The target was an HD/PDEase domain-containing protein from the TACK group.

Target sequence: MDPRLIEAINKIRDESLKEAVLDLVKEPSLNLSGALYEGLRVEDSPASLSRHHSYPGGLLEHILSTLRIALTLCDCVEEIYHGKVNRDLVIAGVILHDILKPLMYVARDDGGYKSSPLSERVDHLTLITSELVRRGLPLEIVHVVCAHHGDAGPISPKTLEALICHVADVADSTLNGKVLRAAKYLIKEVTGQPVEVIDSKTAFELVHLKAKEGWEGVREALTGSNLMEE

Starting nanobody sequence: QLQLVESGGGLVQAGGSMRLSCAASGSSTLFASGWHRQAPGKQRELVAAINDYGTFYDDSVKGRFTISRDNTKNTVYLQMNSLKVEDTAVYYCARKESALRDAKDYWGQGTQVTVSS

A model of the two together, with the target as the first chain:
């Protein structure tokens, strides 16, 4: 398990909630009528097929980035708006909301992903909500997770914690998604070939190069001609 | 931390073949890998490069040299076929950490390739 994820879980003060989150993160699997469904490893999984974080390890990056944004929003609520927020619910909600996404995907030979057979019948929100209810978690955390799609989901956020998690999720998904789209466009324009998968580091670097050096900088990076320039 | 270990050089007859290898020690993901060469009295020149998006070859080696990699071994190869006397040089493995122009570069110690007529 990634040390950064362990560190985040350990910030949860409620011991019962912390233990429940740890158990789900360690064993993201599902048993349906005696059939065991196991997915990708959390550290190998994307967060979507194509829109955002669509690369190996993208799920983990999405969780960690969203958590940073969400905790910053908690700081704003407390320090600027003088409100009250239960940070345990925010931390748990961000971590749990996508934790079963590894069951939704199967790796392709080209390094991309496709939908798993399970995902054709059940979505990840339904699975995680059902699992939290089955495990007897409090209504407050079930709501945070169930509401994380906002108005597009089965229920809109009805608590400040649910709203914070939703807003943070949208912010990170939008940032990463637009950078991936821009980087894929740059690669296609330079190489003539579309790319299915690009890691976040390269995607952000290409966007930076385009802004600083224009098409020439991007072209030199993608052809390898800037390799070992002195 | 990152160290590059080159192997495979030596003496070969013109028209022959040789394969260079460059293994990297460390856990870094690298953006690009390649080979430079320096002939006596000449400047160091990029021979071939490879990344996830394509390959590059200097015009003098196109069709004769092939760069490849095995990411599970963190190793880059240069297959050199139809070797010519003018291919005689010290060959340096090089790796670049990221797509950015000012990204850190790593160099091997070099391996001598001598092509005799």
């Amino acid at each position: 398990m990634d040390p950064r994820l362990i560190e985040a879980i350990n910030k949860i003060r409620d011991e019962s909630l912390k233990e429940a989150v740890l158990d789900l993160v360690k064993e993201p699997s599902l048993n349906l009528s005696g059939a065991l469904y196991e997915g990708l490893r959390v550290e190998d999984s994307p967060a979507s097929l194509s829109r955002h974080h669509s690369y190996p390890g993208g799920l983990l990056e999405h969780i960690l980035s969203t958590l940073r944004i969400a905790l910053t929003l908690c700081d704003c609520v407390e320090e600027i708006y003088h409100g009250k927020v239960n940070r345990d619910l925010v931390i748990a909600g961000v971590i749990l909301h996508d934790i079963l996404k590894p069951l939704m995907y199967v790796a392709r030979d080209d390094g991309g992903y496709k939908s798993s057979p399970l995902s054709e019948r059940v979505d990840h929100l339904t699975l995680i909500t059902s699992e939290l209810v089955r495990r007897g978690l409090p209504l407050e955390i079930v709501h945070v997770v169930c509401a994380h799609h906002g108005d597009a989901g089965p229920i809109s956020p009805k608590t400040l914690e649910a709203l914070i998690c939703h807003v943070a999720d949208v912010a990170d998904s939008t940032l990463n998604g637009k950078v991936l789209r821009a980087a894929k466009y740059l690669i296609k324009e330079v190489t003539g070939q579309p790319v299915e998968v690009i890691d976040s580091k390269t995607a952000f670097e290409l966007v930076h190069l385009k802004a600083k050096e224009g098409w020439e900088g991007v072209r030199e990076a993608l052809t390898g001609s800037n390799l070992m320039e002195e | 931390q990152l160290q590059l270990v080159e192997s495979g050089g030596g003496l070969v007859q013109a028209g022959g073949s040789m394969r260079l290898s460059c293994a990297a020690s460390g856990s870094s993901t690298l953006f690009a890998s390649g080979w430079h060469r320096q002939a006596p009295g000449k400047q160091r020149e990029l021979v071939a490069a490879i990344n996830d998006y394509g390959t590059f070859y200097d015009d003098s080696v196109k069709g004769r040299f092939t760069i490849s990699r095995d990411n599970t071994k963190n190793t880059v190869y240069l297959q050199m076929n139809s070797l010519k006397v003018e291919d005689t040089a010290v060959y340096y493995c090089a790796r670049k950490e990221s797509a950015l122009r000012d990204a850190k570069d790593y160099w091997g110690q070099g391996t001598q390739v001598t092509v005799s007529s």

Every structure and effect reported here came from a model's prediction and rating of the interface, not from measurement.

## Round 1: A94F+E97D+S98K

Three changes were made in the binder's CDR3, where Ala94 lay against target Met228, the Glu97 backbone hydrogen-bonded to target Lys201, and Ser98 to target Glu205. Predicted affinity decreased, and the starting design remained the reference. The variant could not be placed reliably on the target, so its contacts could not identify the responsible change.

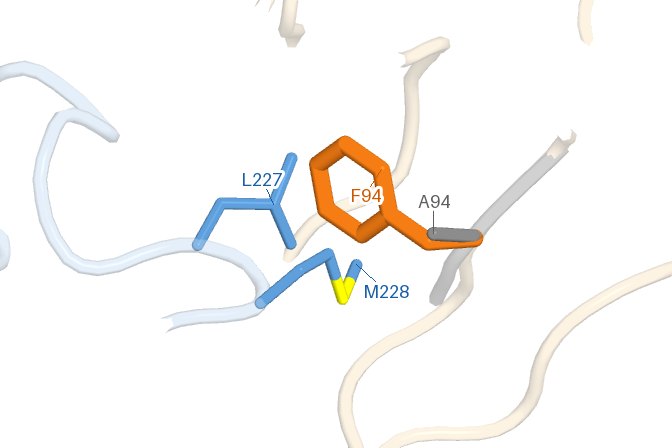
A94F laid onto the earlier pose, with the old side chain in gray, the new in orange, and target Leu227 and Met228 in blue. Throughout, dashed lines are the polar contacts of just the one model drawn; the text follows the consensus of the predictions, so the two can differ.

## Round 2: L100I+D105T

Further along CDR3, Leu100 rested on target Glu205 and Leu209, and Asp105 on target Met228. Changing both left predicted affinity about level, and the pair was not kept. Ile100 reached only Glu205, while Thr105 hydrogen-bonded to the target's Leu227 backbone, so a loss and a gain may have cancelled.

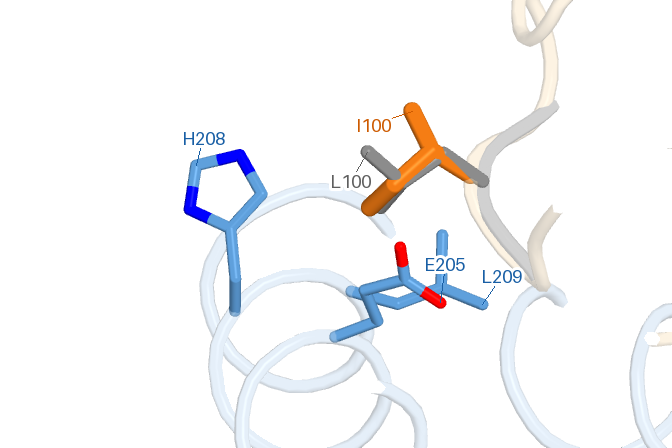
L100I beside target Glu205, His208 and Leu209.

## Round 3: D105T

Asp105, the neighbor of target Met228, was next changed alone. This was predicted to strengthen binding, and the variant became the reference. Thr105 again bonded to the target's Leu227 backbone, and binder Lys96 to its Asn226 backbone. A small, neutral hydroxyl side chain apparently suited this target loop better than a carboxylate, and L100I had probably masked the benefit.

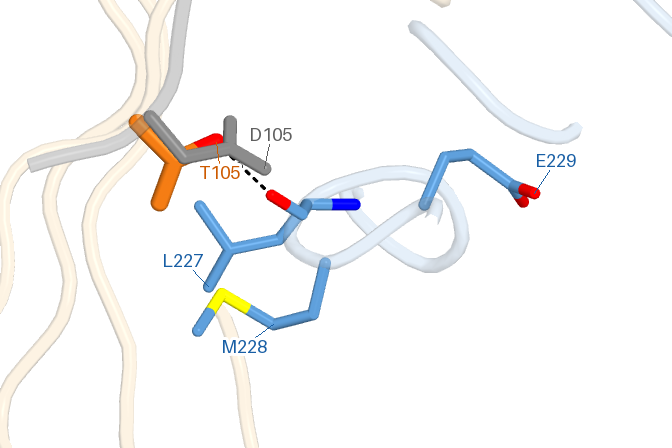
D105T beside target Leu227, Met228 and Glu229.

## Round 4: F31H

In CDR1, Phe31 sat against target Thr202 and Ala221. The histidine variant scored below the reference. His31 merely grazed target Glu205, and although binder Thr29 and Leu30 picked up contacts with Thr202, binder Asn51 lost its hydrogen bond to the target's Leu222 backbone. The smaller, more polar ring probably covered this patch poorly.

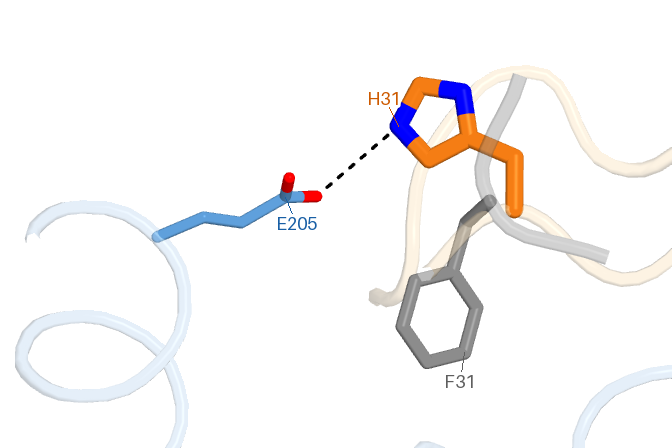
F31H near target Glu205, with the old binder laid onto the new pose.

## Round 5: S33R

Ser33, also in CDR1, made only marginal contact with target Leu227. Arginine there was expected to hurt binding and was not retained. It engaged Leu227 no more closely, and binder Ala49 gained contact with that leucine while framework His36 lost target Met228. A long, charged side chain may have been ill suited to these nonpolar surroundings.

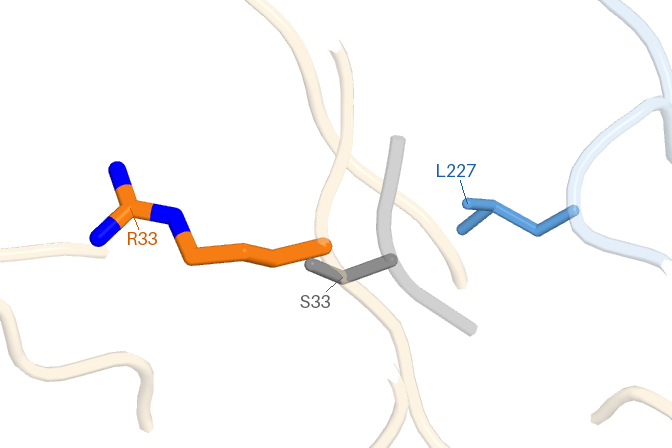
S33R beside target Leu227.

## Round 6: Y53F+A99F

Tyr53 of CDR2 nestled among target Ile187, Val195, Thr202 and Leu222, while the backbone of CDR3 Ala99 hydrogen-bonded to target Glu205 and Asn226. With phenylalanine at both positions, predicted affinity decreased sharply. No dependable binding arrangement emerged. Loss of the tyrosine hydroxyl and crowding at position 99 were both plausible causes.

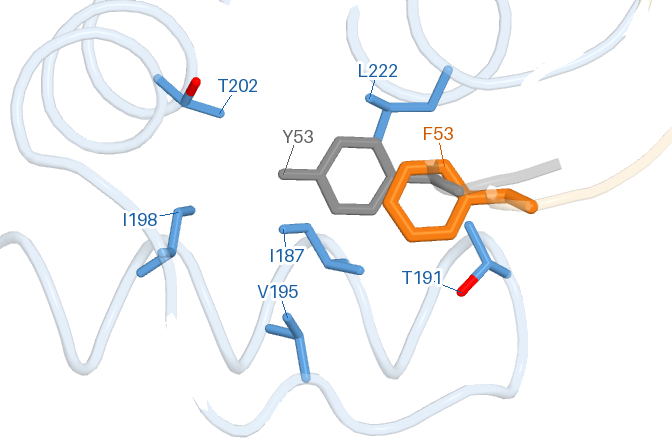
Y53F among target Ile187, Val195, Thr202 and Leu222.

## Round 7: F56Y+E97L+A99Y

Phe56 of CDR2 lay on target Thr223 and Ser225. In CDR3, Glu97 bonded through its backbone to target Lys201, and Ala99 to target Glu205 and Asn226. The triple change was predicted to weaken binding. Those backbone bonds survived, and Tyr56 met target Ser225 and Met228. Tyr99 reached target Thr202 and Ala221, while binder Phe31 lost Ala221, suggesting that the two rings competed for one surface, although no change was isolated.

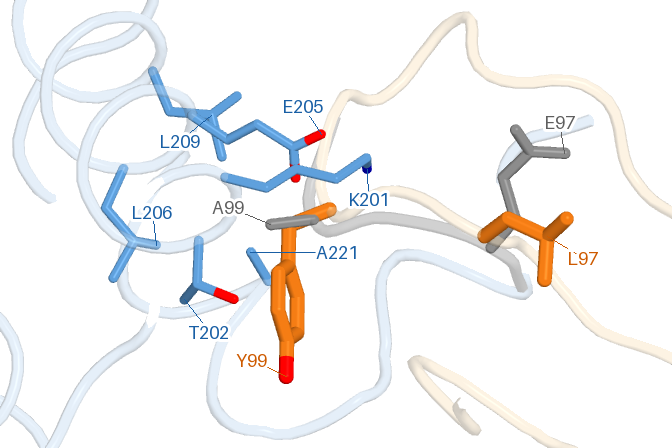
A99Y and E97L near target Lys201, Thr202, Glu205 and Ala221.

## Round 8: F56T

Binder Phe56, covering target Thr223 and Ser225, was changed to threonine. The variant scored about the same as the reference and was not adopted. Thr56 hydrogen-bonded to the Thr223 backbone, which may have compensated for the missing ring.

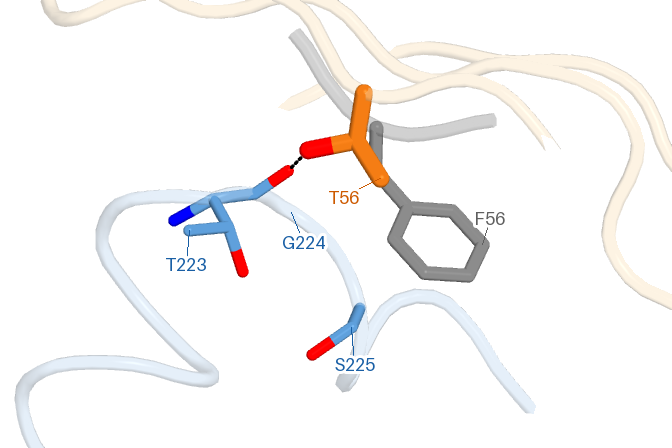
F56T beside target Thr223, Gly224 and Ser225.

## Round 9: F56H

Histidine then replaced the same phenylalanine over target Thr223 and Ser225. Predicted affinity was essentially unchanged, and Phe56 stayed. His56 preserved both contacts, suggesting that this polar stretch of the target did not require a strongly hydrophobic partner.

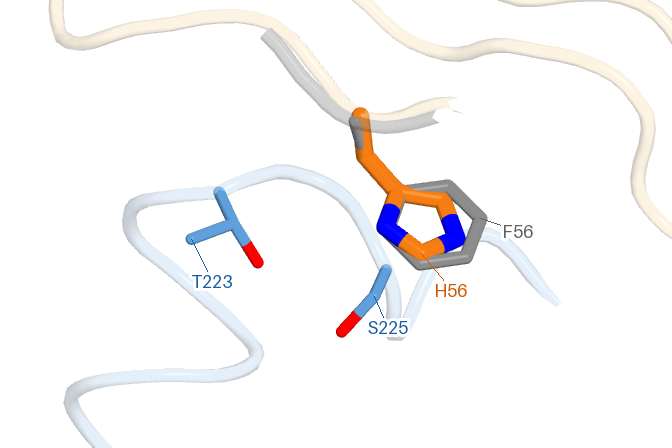
F56H beside target Thr223 and Ser225.

## Round 10: G34V+E97Q

Gly34 of CDR1 scarcely reached target Leu227, and CDR3 Glu97 held its backbone bond to target Lys201. Together the changes were expected to help, and both entered the reference. Val34 pressed against Leu227, as did binder Thr105, whereas Gln97 only brushed Lys201 and framework His36 and Leu46 lost contacts. Either better nonpolar packing or removal of a negative charge facing a rather acidic site could have contributed.

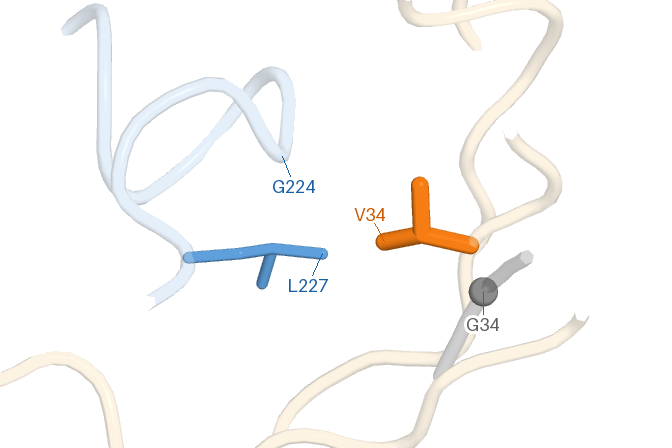
G34V beside target Gly224 and Leu227.

## Round 11: F31N

Binder Phe31, still against target Thr202 and Ala221, became asparagine. This variant scored far below the reference, and its position on the target was uncertain. Taken with the histidine result, this suggested a need for a large hydrophobic ring, since the penalty grew as the side chain became smaller and lost its aromatic character.

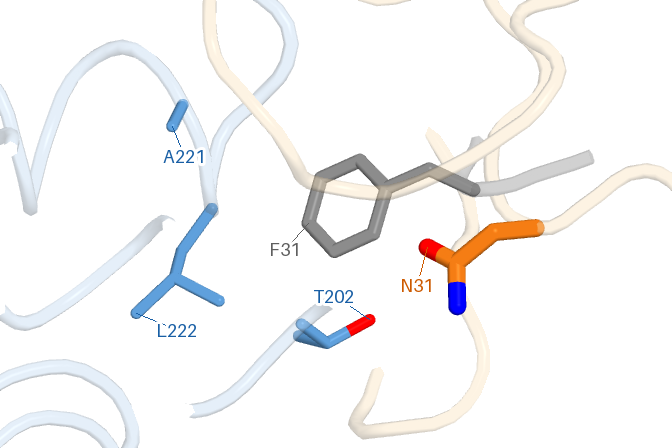
F31N laid onto the earlier pose, near target Thr202, Ala221 and Leu222.

## Round 12: Y53F+A99I

Binder Tyr53 now contacted target Ile187, Val195, Ile198 and Thr202, and Ala99 retained its backbone bonds to target Glu205 and Asn226. The paired change was predicted to weaken binding greatly. Phe53 touched target Ile187, Thr202 and Leu222. Ile99 lost both bonds and lay against target Glu205, Leu206, Ala221 and Leu222, while binder Phe31 lost Thr202 and Ala221. Bulk at position 99 may again have displaced Phe31, but Y53F, common to this large loss and that of round 6, could not be excluded.

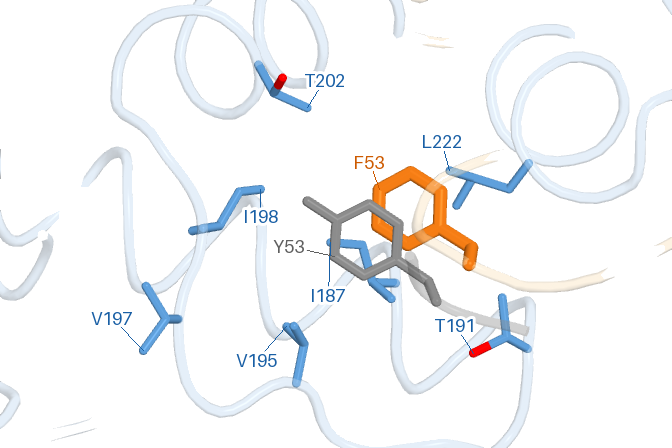
Y53F among target Ile187, Val195, Ile198, Thr202 and Leu222.

## Round 13: L100R

Leu100 of CDR3 spanned target Glu205 and Leu209. With arginine in its place, predicted affinity decreased. Arg100 touched Glu205 without forming a salt bridge and missed Leu209, and binder Ala99 lost its bond to target Asn226. As with isoleucine, the replacement seemed to fit the target helix less well than leucine.

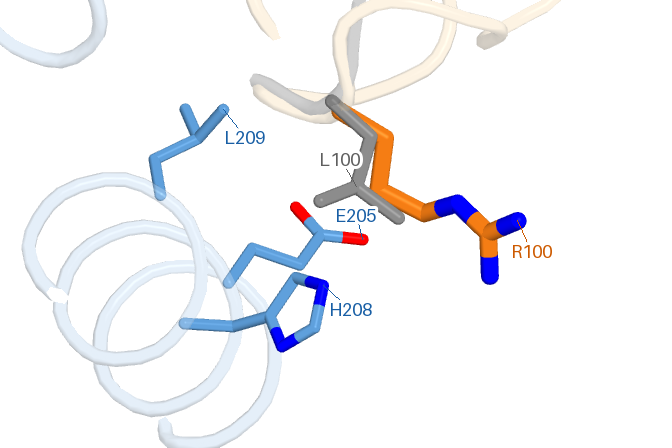
L100R beside target Glu205, His208 and Leu209.

## Round 14: S98E+R101G

In CDR3, Ser98 hydrogen-bonded to target Glu205, and Arg101 formed salt bridges with target Glu213 and Glu220. Changing both was expected to hurt binding severely. The model found no convincing complex. Adding a negative charge and removing a positive one near these glutamates was probably unfavorable, though the two effects were not separated.

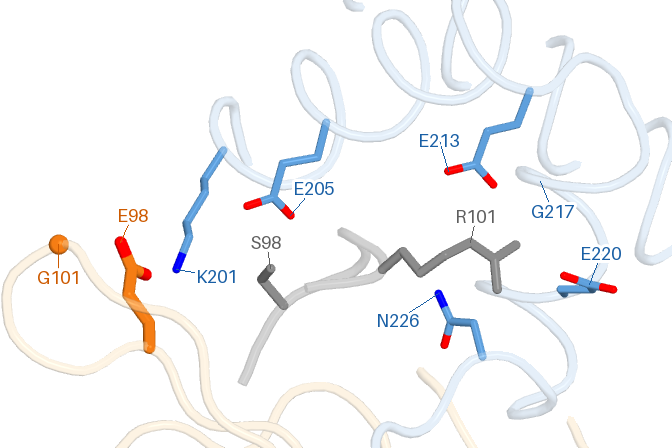
R101G and S98E laid onto the earlier pose, near target Glu205, Glu213 and Glu220.

## Round 15: L30S+V34G+N51T

In CDR1, Leu30 had no consistent target partner and Val34 lay against target Leu227, while Asn51 of CDR2 hydrogen-bonded to the target's Leu222 backbone. Predicted affinity increased, and all three changes were kept. Ser30 likewise found no steady partner, and the restored Gly34 hardly met Leu227. Thr51 preserved the hydrogen bond and added packing against Leu222, making it a plausible but unproven source of the gain.

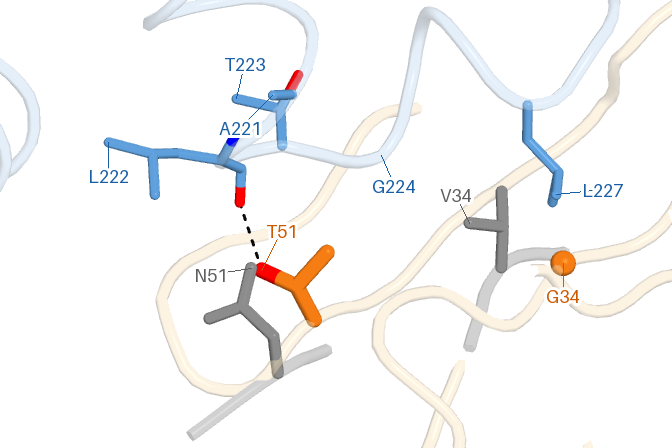
N51T and V34G near target Leu222, Gly224 and Leu227.

## What the predictions favored

The best design came from round 15. It carried L30S+N51T+E97Q+D105T relative to the start, and its predicted affinity was far higher.

Final sequence: QLQLVESGGGLVQAGGSMRLSCAASGSSTSFASGWHRQAPGKQRELVAAITDYGTFYDDSVKGRFTISRDNTKNTVYLQMNSLKVEDTAVYYCARKQSALRDAKTYWGQGTQVTVSS

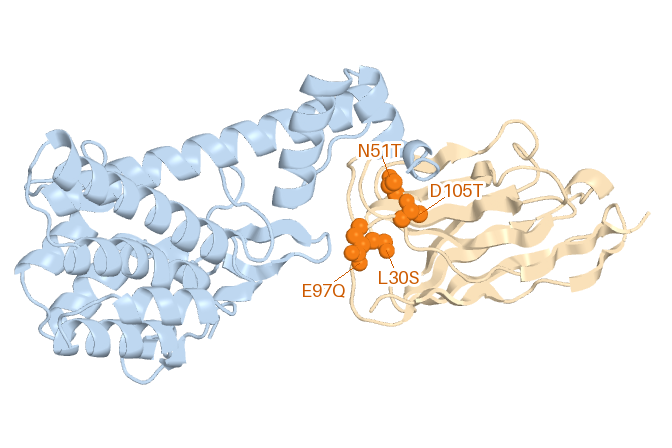
The final complex, with the target in pale blue, the binder in pale orange, and side chains differing from the start as orange spheres.

The predictions favored a binder with Phe31 against target Thr202 and Ala221, Tyr53 against target Ile187 and Leu222, and Leu100 reaching target Leu209. The target's glutamates were best met by Ser98, the backbone of a small Ala99, and a positively charged Arg101. Binder Lys96, His36 and Leu46 held the target segment from Ser225 to Met228.

Threonine was preferred to aspartate at binder position 105, although its hydrogen bond was not evident in the final complex. Thr51 and Gln97 were favored only in combination with other changes, valine at 34 was dispensable, and position 56 tolerated threonine or histidine. The predictions argued against smaller polar residues at 31 and arginine at 33 or 100. On the weaker evidence of combined changes, they also disfavored bulk at 99, charge at 98, and removal of the Tyr53 hydroxyl or the Arg101 side chain.